Nanobody binding to bacterial acyl carrier protein

The binder covers a surface of bacterial acyl carrier protein where helices and loops bring a patch of hydrophobic side chains together with several aspartates and glutamates. It is a nanobody (VHH) of 123 residues.

Target sequence: MNSIQNDVRNFVAENFLFGEDPASLHNDDSFLETGIIDSTGVLELVAFIEDHYDVAVDDDELVPENLDSIDRLITFIESKLKELA

Starting design: EVQLLESGGGEVQPGGSLRLSCAASGFTFSSYAMSWYRQAPGKQREWVSTIIPDGRTLYAESVKGRFTISRDNAKNTLYLQMSSLRAEDTAVYYCATGDPDGPERLWLFPKYWGQGTLVTVKP

The predicted pose of the binder on its target:
């Protein structure tokens, strides 16, 4: 839904896109391939998800399949929230 | 100097099997997670599998049940046993590891990469 996409895109833009046009970041762009988020930045991203959505991210969920793009993040967050419902 | 060298790629028919190897040097192999990635022509790099130092293995959904990652710490070698291969598995396969100077939990976006080994599954 729009809310999760807005939350995630805003966080990425505010914390990692310094000086770049946020519109240039497409939802399917790989963070690994573009280099906009590094290993340390992933920890900040995970902390944001845990705090903002009140969910826990386990070590075995820290994989690129869950975290490597805006689209993947949306899907991952949705799945975590469904677990709570 | 971290060095990763993949081998074992080749052509295979659908449903076939291949075993990839990655010889590693220049870091304490047993202390770091090791990953396989793949990249088909014209596509972005895709995570395939990771083995963590404590022995846990993680797989992308697209390969779960068909691929098995393993490591031999005595030989500093990472393996990927691939079976039930499909046309969509055609790619250059890369061995990768994280930053040896960083936290071990940050194995997610590797810093060091091999040159890759080509796997072609003929349609």
């Amino acid at each position: 839904m729009n809310s999760i996409q807005n939350d995630v895109r805003n966080f990425v833009a505010e914390n990692f896109l310094f000086g770049e046009d946020p519109a240039s970041l497409h939802n399917d762009d790989s963070f690994l391939e573009t280099g906009i988020i590094d290993s340390t930045g992933v920890l900040e991203l995970v902390a944001f998800i845990e705090d903002h959505y009140d969910v826990a991210v386990d070590d075995d969920e820290l994989v690129p399949e869950n975290l490597d793009s805006i689209d993947r993040l949306i899907t991952f967050i949705e799945s975590k929230l469904k677990e709570l419902a | 100097e971290v060095q990763l060298l993949e081998s074992g790629g080749g052509e295979v028919q659908p449903g076939g099997s291949l075993r990839l190897s990655c010889a590693a040097s220049g870091f304490t192999f047993s202390s770091y997670a090791m990953s396989w990635y793949r990249q088909a022509p014209g596509k972005q790099r895709e995570w395939v599998s990771t083995i963590i130092p404590d022995g846990r293995t993680l797989y992308a959904e697209s390969v779960k049940g068909r691929f098995t990652i393993s490591r031999d710490n005595a030989k500093n070698t990472l393996y990927l046993q691939m079976s039930s291969l499909r046309a969509e598995d055609t790619a250059v396969y890369y061995c990768a590891t994280g930053d040896p100077d960083g936290p071990e939990r940050l194995w997610l976006f590797p810093k060091y990469w091999g040159q890759g080994t080509l796997v072609t599954v003929k349609p």

Numbering is sequential along each chain and follows no antibody scheme. At the start, the binder's CDR3 lies across target residues including F31, V42 and L62, its CDR2 meets target D60 and V63, and its framework reaches target L32, E33 and V63 to E65.

Each variant is made from the running best and compared with it, and every mutation is in the binder. All structures and effects described here are computed predictions, and none has been checked by experiment.

1. The predicted effect of L108->N on binding is negative. In the starting design, this CDR3 leucine sits among target V42, L62, V63, P64 and L67. With asparagine there, the binder cannot be placed reliably, so its new contacts are unknown. A polar amide is probably a poor match for such nonpolar surroundings. The starting design remains the running best.

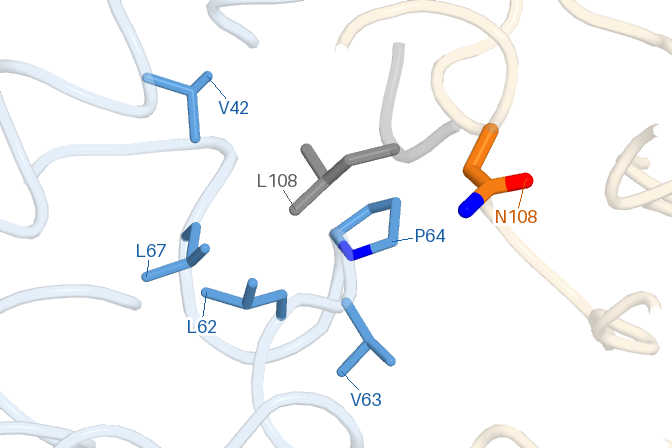
L108->N laid onto the earlier pose, with the old side chain in gray, the new one in orange and target V42, L62, V63, P64 and L67 in blue. These views use one predicted model apiece and draw its polar contacts as dashes; the discussion ignores those that don't recur across predictions.

2. On this prediction, L58->M would make binding stronger. The CDR2 leucine rests against target D60 and V63, and methionine keeps the same partners, while binder W113 loses touch with target L32. These contacts do not explain the gain, though an unbranched, flexible side chain may settle more easily on this surface. M58 is carried forward.

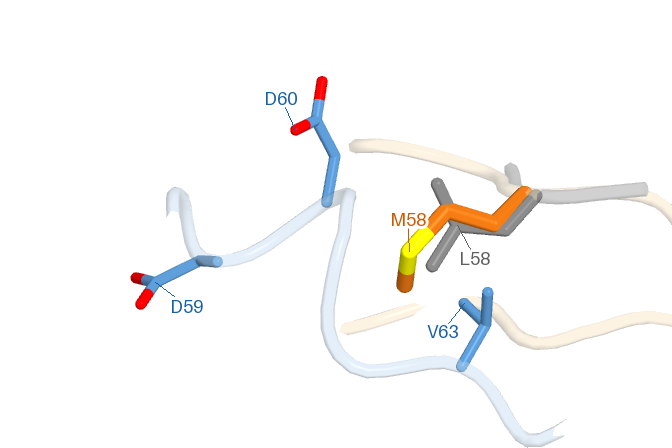
L58->M beside target D59, D60 and V63.

3. With F109->Q present, the binder's hold on the target is expected to loosen sharply. In the running best, this CDR3 phenylalanine lies against target F31, L32, V42 and D68, and its backbone forms a hydrogen bond with target S39. The glutamine variant has no dependable bound structure. The likely cost is the loss of a broad hydrophobic ring from a largely nonpolar patch, and F109 stays.

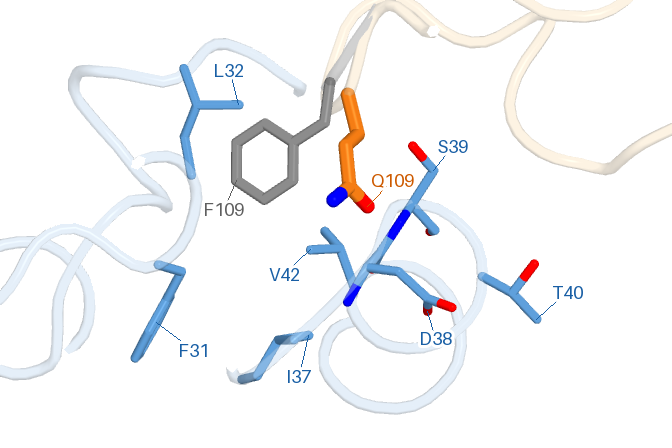
F109->Q laid onto the earlier pose, near target F31, L32, I37, S39 and V42.

4. The M58->F variant's affinity for the target is estimated to be far lower than that of the running best. Methionine touches target D60 and V63, whereas the position of the phenylalanine variant on the target is uncertain. Both residues are hydrophobic, which suggests that the trouble lies in the bulk or rigidity of the ring. M58 is kept.

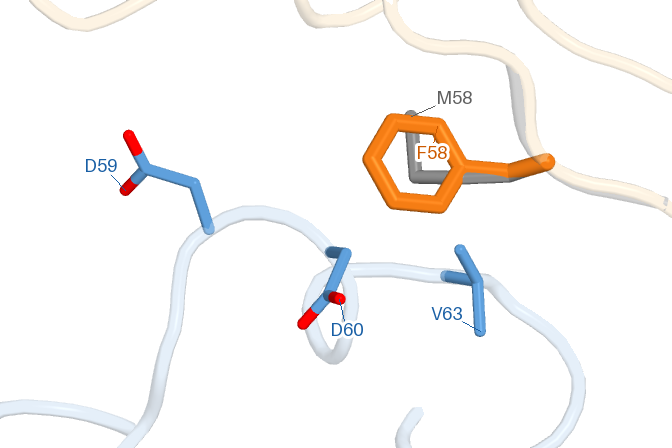
M58->F laid onto the earlier pose, near target D59, D60 and V63.

5. The computed effect of R56->H on binding is negative. The CDR2 arginine forms a salt bridge with target D59, while histidine finds no lasting partner. Elsewhere, binder L106 and W113 pick up target V42 and L32 respectively, and binder W107 and F109 let go of target D59 and D68. Histidine is shorter and mostly uncharged, so it is probably less able to engage this acidic stretch. R56 stays.

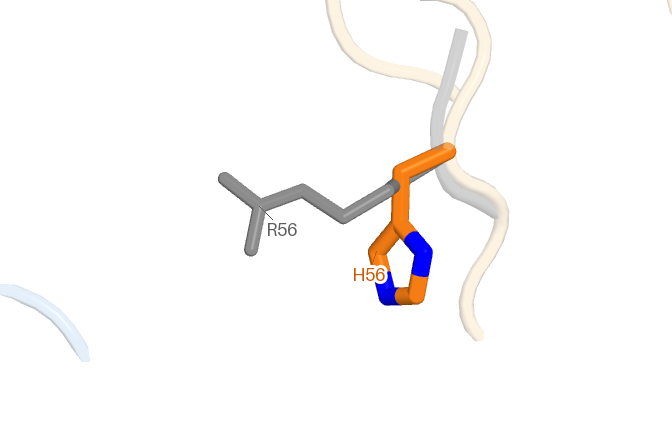
R56->H with the old binder laid onto the new pose, and no target residue near enough to be drawn.

6. As modelled, L108->G would make binding weaker. Glycine removes the side chain that lies among target V42, L62, V63, P64 and L67, and no clear binding arrangement emerges. It plausibly leaves this hydrophobic patch uncovered and makes CDR3 more flexible. The running best is unchanged.

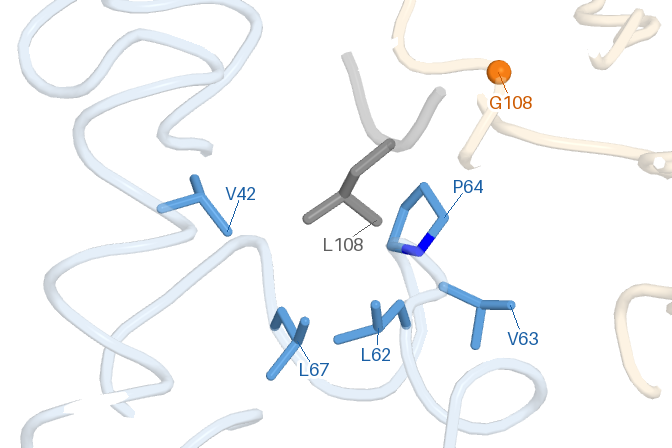
L108->G laid onto the earlier pose, among target V42, L62, V63, P64 and L67.

7. With R56->Y in place, the binder's hold is predicted to loosen. Tyrosine has no positive charge with which to replace the arginine's salt bridge to target D59. The variant's placement is too uncertain to show what the ring does instead, but the result fits the idea that charge matters here. R56 is retained.

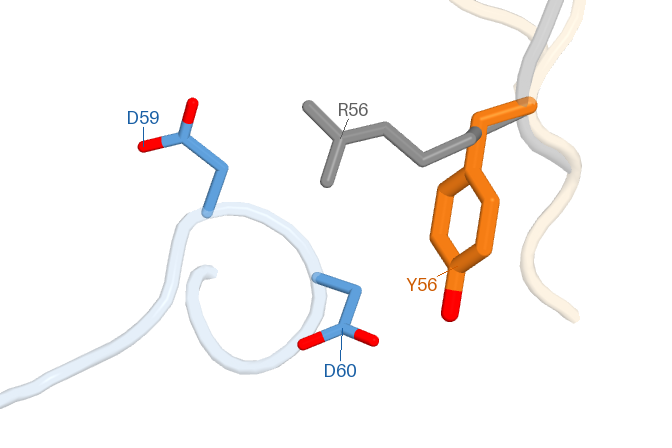
R56->Y laid onto the earlier pose, beside target D59 and D60.

8. The R105->V variant's affinity is estimated to be close to that of the running best. This CDR3 arginine touches target L43 and L62, donates a hydrogen bond to the backbone of target V57 and forms a salt bridge with target D59. Valine only grazes target L62, and binder W107 also loses its packing against that residue. The contacts do not explain why so little changes. One possibility is that the arginine's polar bonds only just repay the cost of fixing a long, charged side chain and drawing it out of water. With no clear gain, R105 stays.

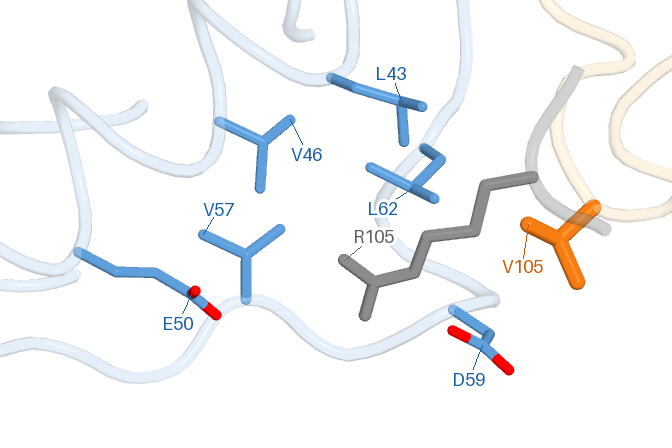
R105->V with target L43, V46, E50, V57, D59 and L62.

9. The predicted effect of L108->V on binding is positive. Valine keeps the leucine's contacts with target V42, L62, P64 and L67 and gives up target V63, while binder W113 returns to target L32. Unlike asparagine and glycine, valine still offers a hydrophobic side chain, and its compact shape may let the binder seat itself better. V108 joins M58 in the running best.

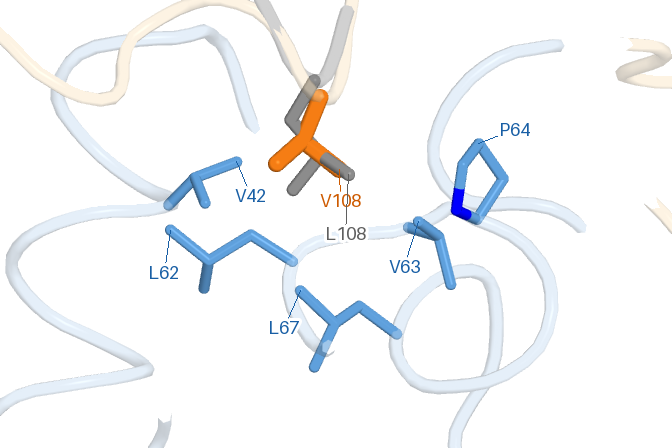
L108->V among target V42, L62, V63, P64 and L67.

10. On this prediction, F109->N would make binding much weaker. The ring now lies against target F31, L32, I37, V42 and D68, and the asparagine variant yields no trustworthy structure of the complex. As with glutamine, a smaller polar amide seems unable to stand in for the ring's nonpolar surface. F109 is kept.

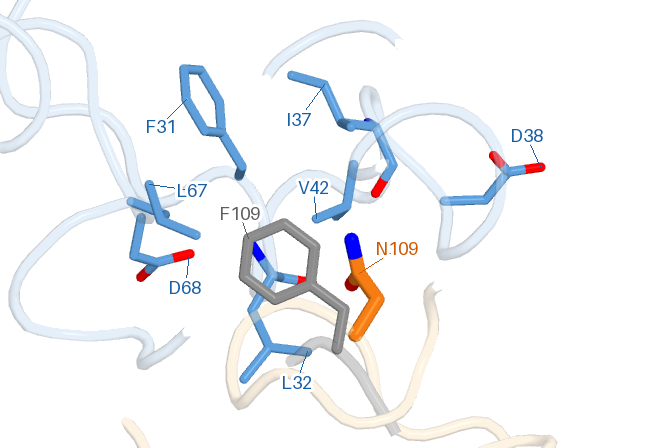
F109->N laid onto the earlier pose, near target F31, L32, I37, V42 and D68.

11. With W107->L present, the binder's hold is expected to loosen. The CDR3 tryptophan rests on target D59 and L62 and forms a hydrogen bond with the backbone of L62. Leucine touches the same residues but has no side-chain donor, and that bond disappears. Binder R105 also loses its hydrogen bond to target V57 and its contact with target L62. The indole may therefore both anchor the loop and support its shape. W107 stays.

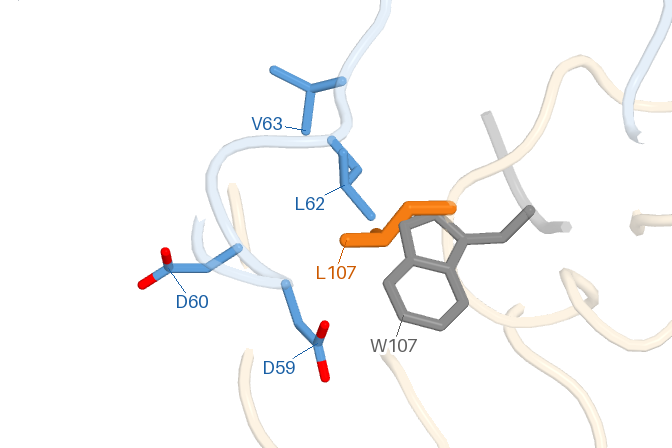
W107->L beside target D59, D60, L62 and V63.

12. The L106->N variant's affinity is estimated to be higher than that of the running best. The CDR3 leucine lies against target S39 and L43, whereas asparagine only brushes S39, and binder R105 loses its hydrogen bond to the backbone of target V57. The contacts alone do not account for the improvement. Asparagine may suit a partly exposed position or favor a useful loop conformation. N106 is carried forward with M58 and V108.

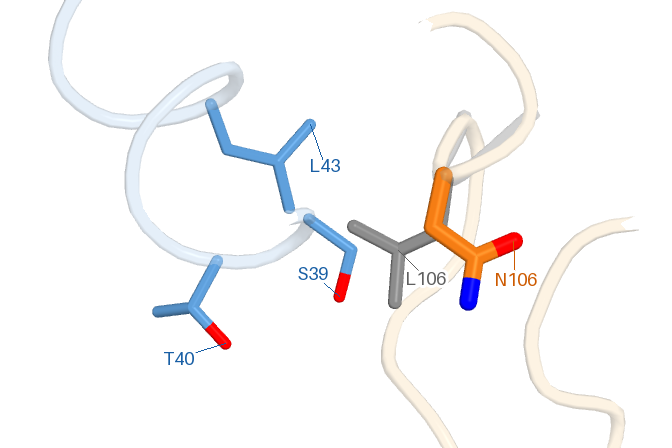
L106->N beside target S39, T40 and L43.

13. The modelled effect of V108->Q on binding is strongly negative. Glutamine still meets target V42 and L62 but loses the valine's contacts with target P64 and L67. A new salt bridge between binder R56 and target D59 does not make up the difference. Together with the asparagine result at this position, this suggests that the patch tolerates a polar amide poorly. V108 is retained.

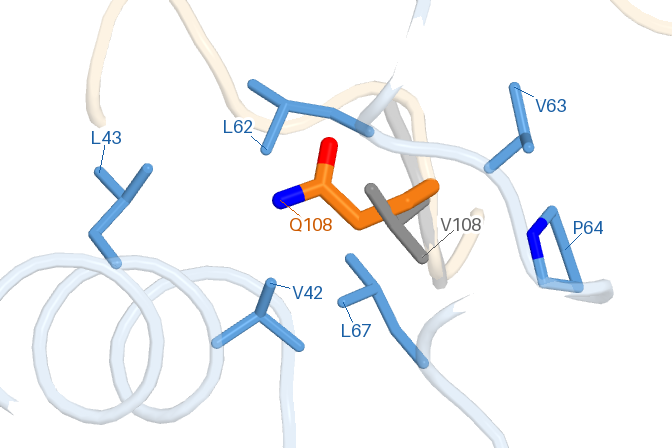
V108->Q among target V42, L43, L62, V63, P64 and L67.

14. In the design that now carries N106 and V108, M58->F is predicted to make binding weaker. Phenylalanine keeps the methionine's contacts with target D60 and V63 and adds target D59, while binder R56 trades its salt bridge with target D60 for one with D59. Touching more of the target need not mean a better fit, and the ring's poor showing in both backgrounds points to its shape. M58 stays.

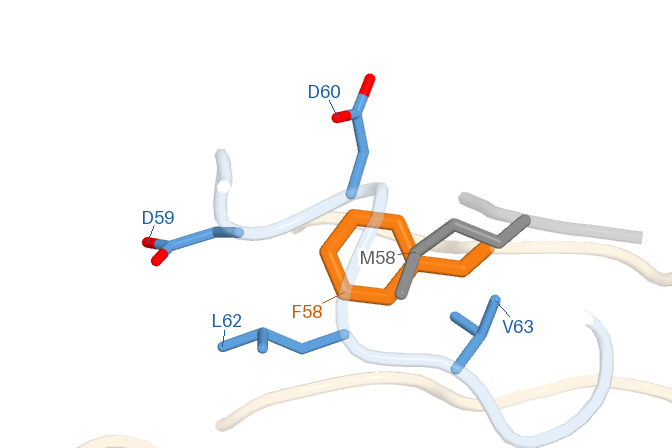
M58->F beside target D59, D60, L62 and V63.

15. With R56->Y introduced into the current running best, the binder's hold is expected to loosen. Here the arginine forms salt bridges with target D58 and D60, and tyrosine merely leans against D60. The arginine's partners vary between designs, so its value probably lies in bringing positive charge to the acidic stretch as a whole. R56 is kept.

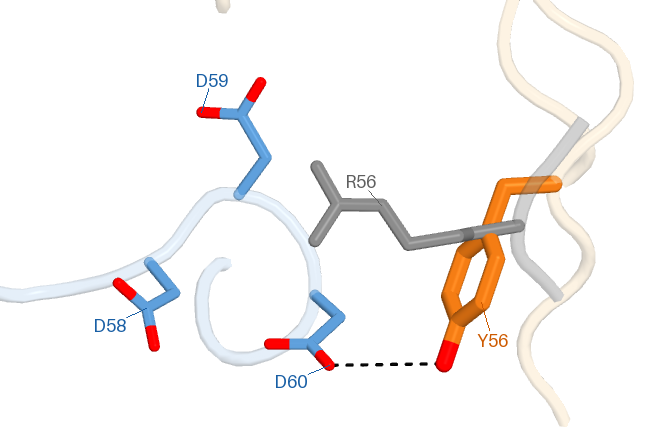
R56->Y beside target D58, D59 and D60.

16. The R105->F variant's affinity is estimated to be lower than that of the running best. Phenylalanine keeps the contact with target L62 and adds target L43, but gives up the salt bridge to target D59. Binder R56 gains a bridge to that aspartate, and binder V108 loses contact with target P64. Valine removes the same charge with little effect in an earlier background, so the more likely problem is a bulky ring disturbing how CDR3 sits. R105 stays.

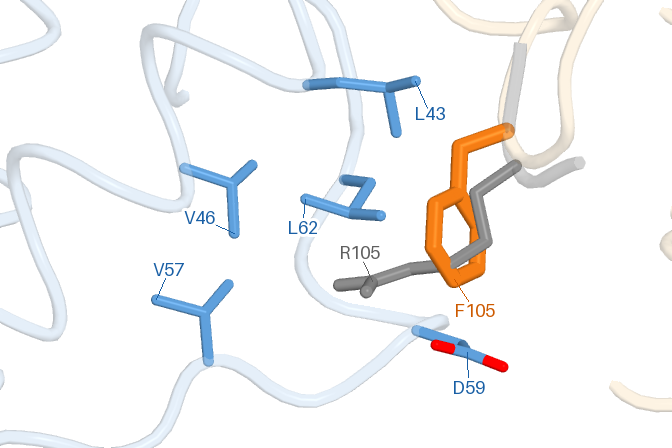
R105->F with target L43, V46, V57, D59 and L62.

The best design overall is L58->M + L106->N + L108->V. It is predicted to bind far better than the starting design, and its modelled interface is of moderate confidence.

Final design: EVQLLESGGGEVQPGGSLRLSCAASGFTFSSYAMSWYRQAPGKQREWVSTIIPDGRTMYAESVKGRFTISRDNAKNTLYLQMSSLRAEDTAVYYCATGDPDGPERNWVFPKYWGQGTLVTVKP

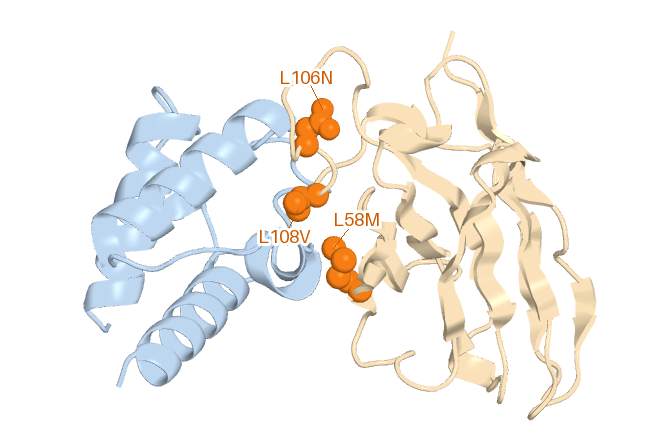
The whole final complex, with the target in pale blue, the binder in pale orange and the binder's changed side chains M58, N106 and V108 as orange spheres.

Against this target, the predictions favor a hydrophobic CDR3 core at binder positions 107 to 109. F109 covers target F31, L32, I37 and V42, and either amide in its place carries a large predicted cost. Position 108, facing target V42, L62, P64 and L67, does best with a compact nonpolar side chain: valine is preferred to leucine, and glycine and amides are disfavored. At position 107, tryptophan supplies both packing and a hydrogen bond to the target backbone, and is preferred to leucine.

Around that core, the predictions favor arginine at binder position 56, opposite target D58 to D60, and flexible methionine at position 58, against target D60 and V63. Binder position 106 does better with asparagine than leucine, and position 105 accepts arginine or valine. The rings tried at 56, 58 and 105 all lower predicted binding and are best avoided. The binder's framework residues Y37, Q44, R45, W47, E61 and W113 complete the interface over target L32, E33 and V63 to E65, although no variant tests how much they contribute.